Antibody Fv variants against a Sulfobacillus HicB-like antitoxin

The target was the HicB-like antitoxin of toxin-antitoxin system domain-containing protein from Sulfobacillus: MARYTVIVEKGDGEYFAYVPALPGCTSAGKTPGEALDQIIEAINLTIVYLAEHQIPIPDRVETIAEVEVN

The starting Fv, numbered sequentially along each chain, was: VH: QVQLVQSGAEVKKPGASVKVSCKASGYTYTFGFTHWVRQAPGQGLEWMGRINPKYDDIKYAPRLQDRVTMTRDTSTSTVYMELSSLRSEDTAVYYCARGFFIGFSPEYWGQGTTVTVSS VL: DVVMTQSPLSLPVTLGQPASISCKSSQSLDPPYAQTFLNWFQQRPGQSPRRLIYEVSNRDSGVPDRFSGSGSGTDFTLKISRVEAEDVGVYYCMQGLRFTLTFGQGTRLEIK

Co-folded model of the target and the binder:
């Protein structure tokens, strides 16, 4: 079971998901849940596509952090 | 293999409506977005909007939003675009297009549907 | 809204010579926050558009290697190293930020 960091952002009344480790792997939805549901399918299909075309699957993002500034 | 087959050519009078269909095969049509793009004679490509059939999630181009309606039929893997209050400048070839599953870049295009609006 | 501006709009080229088409966006298309959704399409006379290049520089399957894409930020370029007769048609750049497609005006490539 592989884990991927997914970022969900809101814009224009919709939610957009993307995967930093998998450029071009994105989704959208009217709710965060819809966007996340679609990105799971997109990740799985992207992984299959990369494997079938013998393209190396990129390393996943190791860490996302928040830092406090003045 | 993904295929997009569109309905046939239409001749319409000003003020009428046209409904174009786009039937998908190969992959589940509910995955990702189907885009509608039109091209007037001798002109460039104009995005009309998109539909995610799984969630009935639709976005229209602002210039067309009060005249365009997009729908889907899950039982036939078909999406529809209806344009109302037709004008002569709506004469165009209408395309449906889809990307690699969730893809935002339309890789697969229908054959196009010519709509002619004339009196 | 993102506006895509192509130049030139008309490109007569001698057979066998290189061609270059510029595409500029009204806002940056760069990572890491925006996916780089810059694509190039070819439309031969009487045909549906065909995707040539996705994500700035990746050629689709079956696209000859004389086609190449490059660029970043707001400035992107499609190059044809040696124009062949089959390359006649109209070329469009397209961006797909937030699944909202915007096309350039098109560049008509002709053999002179």
């Amino acid at each position: 079971m592989a884990r991927y960091t997914v970022i969900v952002e809101k814009g224009d009344g919709e939610y957009f998901a993307y995967v930093p480790a998998l450029p071009g792997c994105t989704s959208a939805g009217k709710t965060p849940g819809e966007a996340l549901d679609q990105i799971i399918e997109a990740i799985n299909l992207t992984i299959v596509y990369l494997a079938e075309h013998q393209i190396p699957i990129p390393d996943r993002v190791e860490t996302i952090a928040e830092v406090e500034v003045n | 293999q993904v295929q997009l087959v569109q309905s046939g050519a239409e001749v319409k009078k000003p003020g009428a409506s046209v409904k174009v269909s786009c039937k998908a095969s190969g992959y589940t049509y509910t995955f990702g977005f189907t885009h509608w793009v039109r091209q007037a004679p001798g002109q460039g490509l104009e995005w009309m909007g998109r539909i995610n059939p799984k969630y009935d999630d639709i976005k229209y181009a602002p210039r067309l939003q009060d005249r365009v309606t997009m729908t889907r039929d899950t039982s036939t893997s078909t999406v529809y675009m209806e344009l109302s209050s037709l004008r002569s400048e709506d004469t165009a070839v209408y395309y449906c297009a889809r990307g690699f599953f969730i893809g935002f870049s339309p890789e697969y295009w229908g054959q196009g549907t010519t709509v002619t609006v004339s009196s | 809204d993102v506006v895509m501006t192509q130049s030139p709009l008309s490109l007569p080229v001698t057979l066998g010579q290189p061609a270059s088409i510029s595409c500029k966006s009204s806002q940056s298309l760069d990572p890491p926050y925006a996916q780089t959704f810059l694509n190039w399409f070819q439309q031969r006379p009487g045909q549906s558009p065909r995707r040539l290049i996705y994500e700035v520089s990746n050629r689709d399957s079956g696209v000859p290697d004389r086609f190449s894409g490059s660029g970043s930020g707001t400035d992107f370029t499609l190059k044809i190293s040696r124009v062949e007769a089959e390359d006649v048609g109209v070329y469009y750049c397209m961006q797909g930020l937030r699944f909202t497609l915007t096309f350039g005006q098109g560049t008509r490539l002709e053999i002179k």

All structures and binding effects here were computed rather than measured, and experiments might show otherwise.

The first candidate, VL F99K, was predicted to be an impaired binder. In CDR-L3, Phe99 had rested against target strand residues Phe16, Thr26, Ser27 and Ala28, whereas the lysine could not be placed reliably. A flexible, charged side chain was probably a poor substitute for a ring covering this patch.

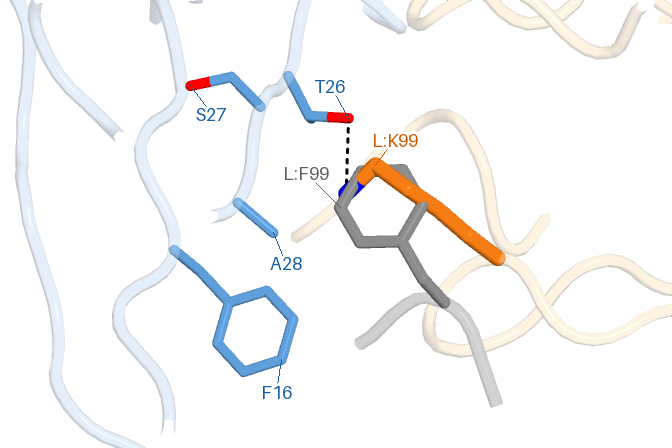
VL F99K, with the old side chain in gray, the new one in orange, and target Phe16, Thr26, Ser27 and Ala28 in blue. The close-ups each come from a single predicted structure, whose polar contacts are dashed; the description keeps to bonds found in a majority of the models.

For predicted binding, VL Q35A was beneficial. Gln35 in CDR-L1 had hydrogen-bonded to the backbone of target Gly24, and alanine instead packed against the neighbouring Pro23. A small nonpolar group seemed to suit this target loop better than a long polar one. This candidate became the parent sequence.

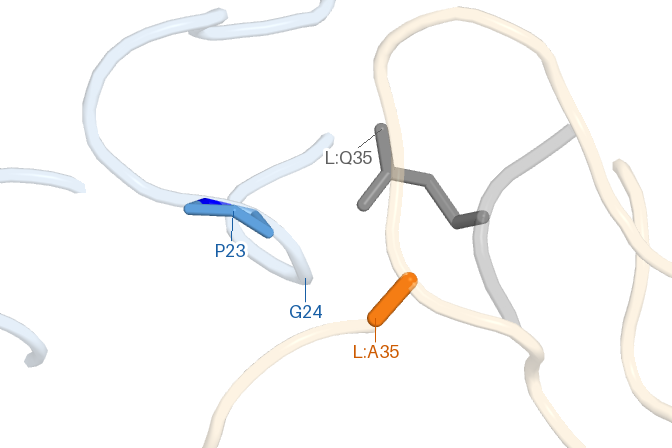
VL Q35A beside target Pro23 and Gly24, with the old binder laid onto the new pose.

With VL R98N, modelled binding went down sharply. Arg98 in CDR-L3 had formed a salt bridge with target Glu9 and lain against target Phe16. Asparagine, which had no dependable position in the model, lacked the charge and probably the reach to do the same.

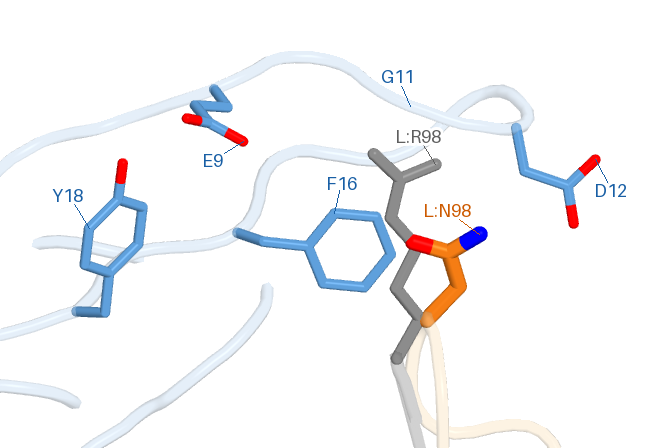
VL R98N with target Glu9, Phe16 and nearby residues.

The candidate with VH Y55R was expected to bind far less avidly than the parent sequence. Tyr55 in CDR-H2 had packed against target helix residues Glu34 and Gln38 and hydrogen-bonded to Asp37. The arginine's placement was uncertain, so the contacts did not explain why a positive charge fared so poorly near these acids.

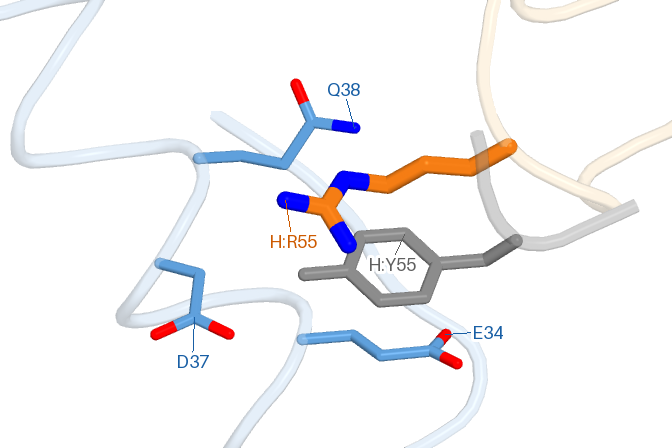
VH Y55R with target Glu34, Asp37 and Gln38.

Carrying VL A35D, the binder formed a weaker predicted interaction than the parent sequence. Both side chains packed against target Pro23. The cost may have come from holding a carboxylate against a nonpolar ring, consistent with alanine also outperforming glutamine here.

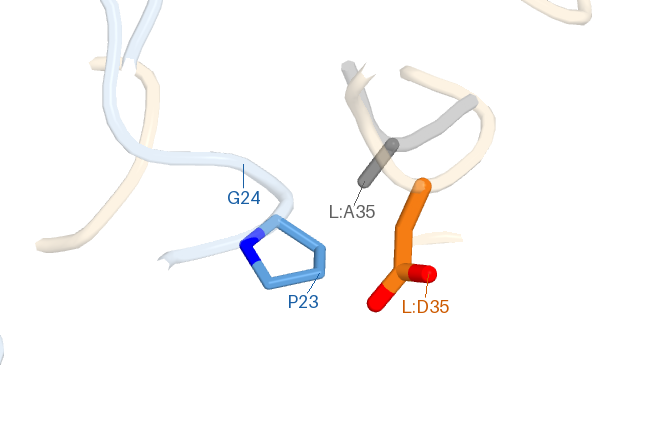
VL A35D with target Pro23 and Gly24.

With VL R98L, binding was predicted to be much poorer. The model gave no clear placement for leucine where arginine had engaged target Glu9 and Phe16. Since both a polar and a hydrophobic replacement fared badly, arginine's charge and length probably mattered.

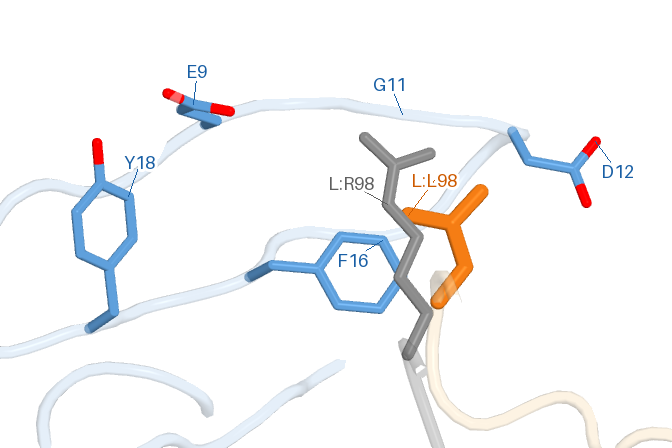
VL R98L with target Glu9, Phe16 and nearby residues.

The computed verdict on VH K59Y was a greatly impaired binder. Lys59 in CDR-H2 had formed a salt bridge with target strand residue Glu14, and the tyrosine's position was unresolved. A bulky neutral ring presumably could not replace that charge pairing.

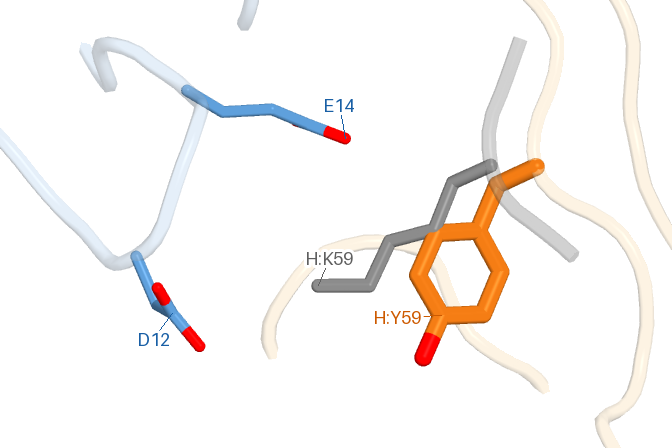
VH K59Y with target Asp12 and Glu14.

For predicted binding, combining VH F100W, VH F101Y and VL F99V was harmful. In CDR-H3, Trp100 packed against target Leu45, which Phe100 had only grazed, and Tyr101 kept the contact with target Tyr49. VL Val99, however, merely brushed target Ala28, giving up the broad strand contact of Phe99. Elsewhere, VH Asp57 gained a hydrogen bond to the backbone of target Lys30, and VH Gly32 lost its backbone hydrogen bond to target Gln38. Reduced packing at VL 99 was a plausible cause, but none of these mutations was tested alone.

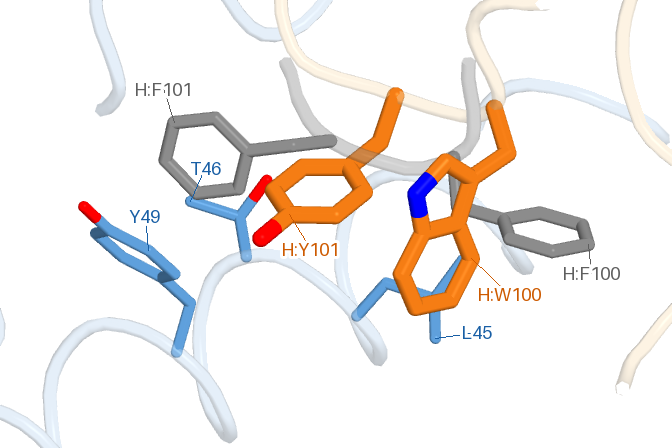
VH F100W and F101Y with target Leu45, Thr46 and Tyr49.

With VH K59H, modelled binding went down. Histidine still reached target Glu14, but through a hydrogen bond in place of lysine's salt bridge. Keeping a polar contact may explain why the loss was smaller than with tyrosine.

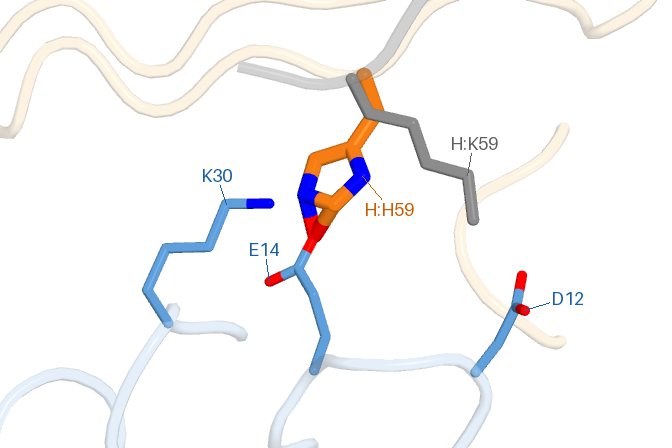
VH K59H with target Asp12, Glu14 and Lys30.

The VH D57K candidate was expected to bind much less avidly than the parent sequence. Asp57 in CDR-H2 had lain against target Lys30, close to the like charges of target Glu14 and Glu34. Reversing the charge might have eased that repulsion, but lysine found no reliable position. It may simply have met a new repulsion from Lys30.

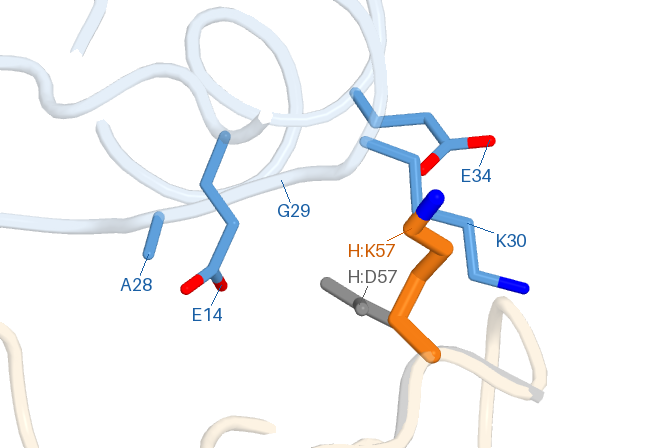
VH D57K laid onto the earlier design's pose, with target Glu14, Ala28, Gly29, Lys30 and Glu34.

Carrying VH N52F, the binder had a far weaker computed interaction than the parent sequence. Asn52 in CDR-H2 had hydrogen-bonded to target Gln38. The phenyl ring, whose placement was uncertain, could not make that bond and may have been too large for the space.

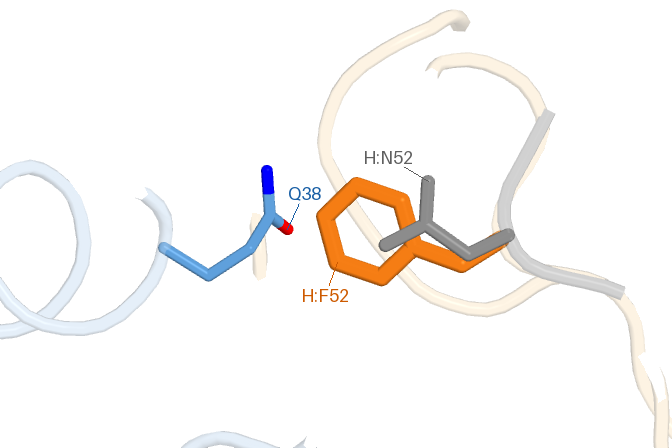
VH N52F laid onto the earlier design's pose, with target Gln38.

With VH F101V, binding was predicted to be comparable. Valine packed against target Tyr49 as phenylalanine had, suggesting that this helix contact did not need an aromatic ring. The mutation was not carried forward.

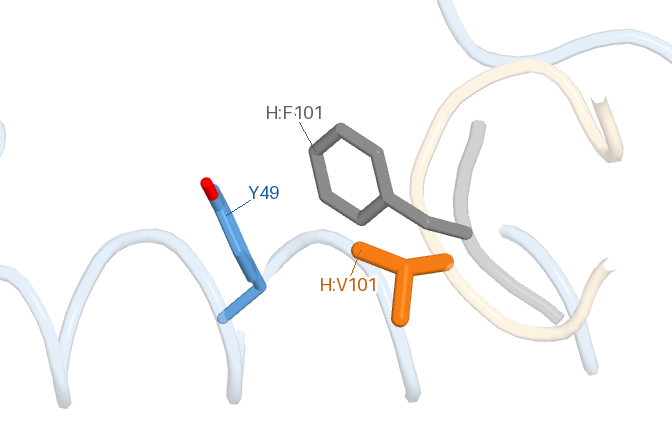
VH F101V with target Tyr49.

The verdict on VH F31V was a predicted improvement. Phe31 in CDR-H1 had lain across target helix residues Glu41, Ala42 and Leu45, whereas valine touched only Glu41. The reduced contact did not explain the gain, although a smaller side chain may have let the loop sit more comfortably. This candidate, which retained VL Q35A, became the parent sequence.

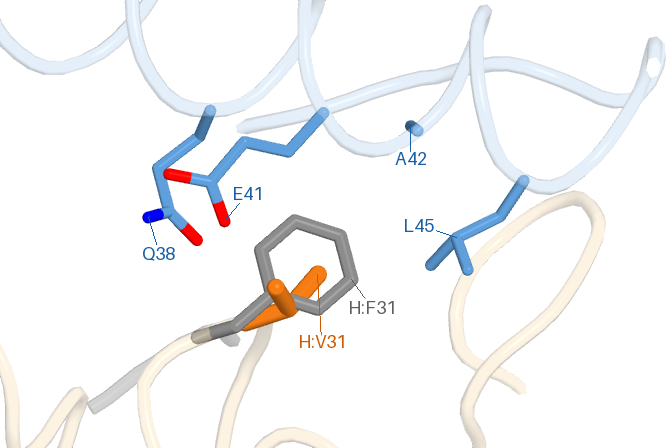
VH F31V with target Gln38, Glu41, Ala42 and Leu45.

For modelled binding, VH Y55N, D57L and F101P together were beneficial. Asn55 made a backbone hydrogen bond to target Lys30 but lacked tyrosine's contacts with Glu34, Asp37 and Gln38. Leu57 removed a negative charge near target acids and packed against target Glu14, Ala28, Gly29 and Lys30. Pro101 touched both Leu45 and Tyr49 of the target, where Phe101 in this parent had touched Leu45. VH Lys59 lost its salt bridge with target Glu14. This comparison alone could not divide the credit, and all three mutations entered the parent sequence.

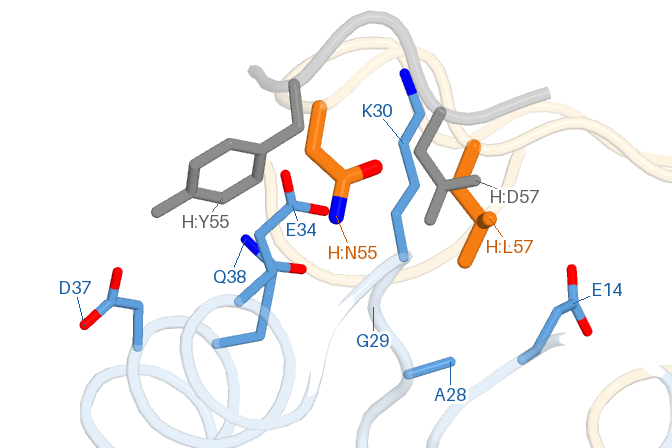
VH D57L and Y55N with target Glu14, Ala28 to Lys30, Glu34, Asp37 and Gln38.

With the reversion VH N55Y, predicted binding stayed about the same. Tyrosine kept the backbone hydrogen bond to target Lys30, packed against Glu34, Asp37 and Gln38, and hydrogen-bonded to Asp37. VH Thr30 and Gly32 also gained backbone hydrogen bonds to target Gln38, and VH Lys54 gained a salt bridge with target Asp37. The extra contacts brought no clear benefit, suggesting that Y55N had contributed little to the preceding gain. Asn55 was retained.

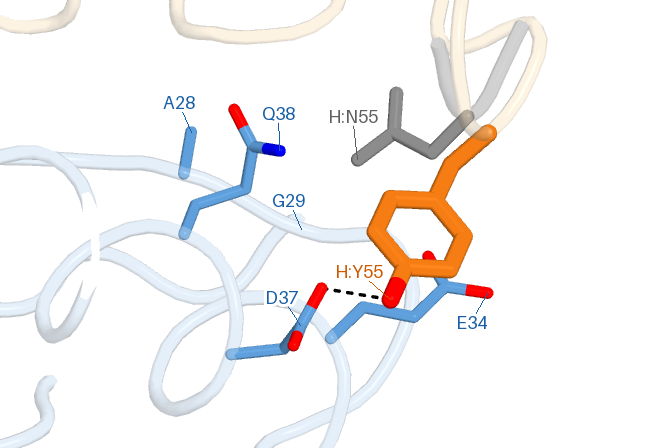
VH N55Y with target Ala28, Gly29, Glu34, Asp37 and Gln38.

The candidate with VH L57D, F100P and P101L was expected to bind far less avidly than the parent sequence. Leu57 had covered the patch around target Ala28, while Phe100 had met target Leu45 and Pro101 both Leu45 and Tyr49. None of the replacements could be positioned with confidence, and with two regions changed at once, the cause remained open.

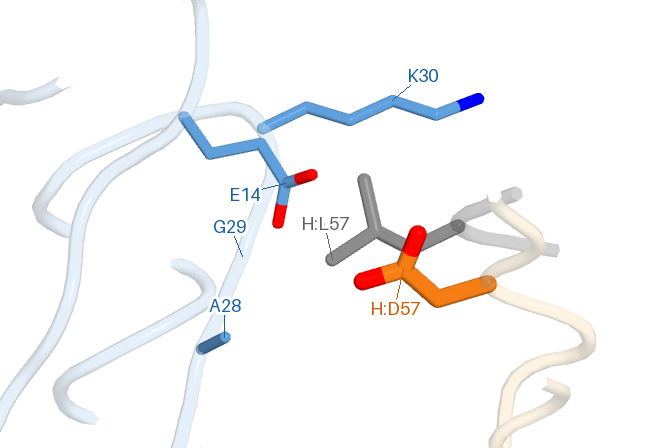
VH L57D from the combined candidate, with target Glu14, Ala28, Gly29 and Lys30.

Carrying VH L57D alone, the binder formed a much weaker predicted interaction than the parent sequence. Leucine's packing against target Glu14, Ala28, Gly29 and Lys30 gave way to an aspartate with no settled position. This single reversion pointed to D57L as the likely main source of the earlier combined gain. Taken with D57K, it suggested that the site preferred a hydrophobic side chain to either charge, perhaps because even glutamate and lysine offer nonpolar stems to pack against.

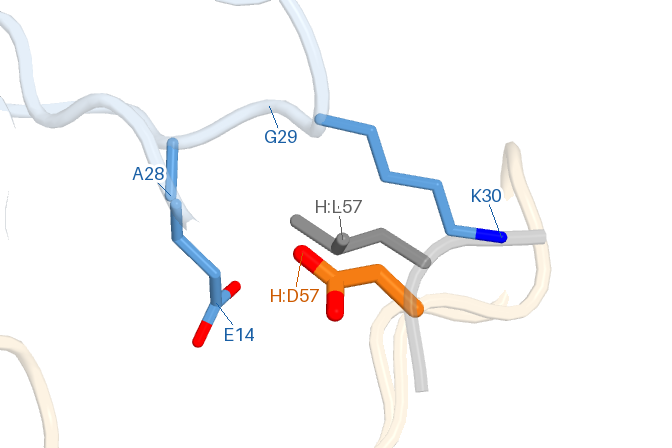
VH L57D with target Glu14, Ala28, Gly29 and Lys30.

The best design carried VL Q35A and VH F31V, Y55N, D57L and F101P. It was predicted to bind far better than the starting Fv, with moderate confidence in its modelled interface. Its sequence was: VH: QVQLVQSGAEVKKPGASVKVSCKASGYTYTVGFTHWVRQAPGQGLEWMGRINPKNDLIKYAPRLQDRVTMTRDTSTSTVYMELSSLRSEDTAVYYCARGFPIGFSPEYWGQGTTVTVSS VL: DVVMTQSPLSLPVTLGQPASISCKSSQSLDPPYAATFLNWFQQRPGQSPRRLIYEVSNRDSGVPDRFSGSGSGTDFTLKISRVEAEDVGVYYCMQGLRFTLTFGQGTRLEIK

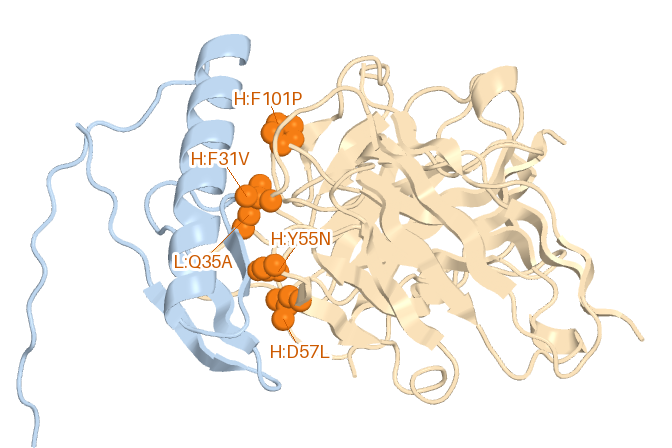
The whole final complex, with the target in pale blue, the binder in pale orange and side chains that differ from the start as orange spheres.

Overall, the predictions favored nonpolar cover for the target's strands and adjoining loops: leucine at VH 57, phenylalanine at VL 99, and a small alanine at VL 35 against target Pro23. Around this they favored specific polar partners, with VL Arg98 pairing with target Glu9, VH Asn52 bonding to target Gln38, and VH Lys59 pairing with target Glu14 or, in the best design, Asp12. Along the target helix, bulk seemed less important. Valine was preferred to phenylalanine at VH 31, VH 101 tolerated smaller nonpolar residues, and VH 55 accepted asparagine or tyrosine.

The predictions argued against either charge at VH 57, lysine at VL 99, aspartate at VL 35, arginine at VH 55, a bulky ring at VH 52, and removing the positive charge from VL 98 or VH 59.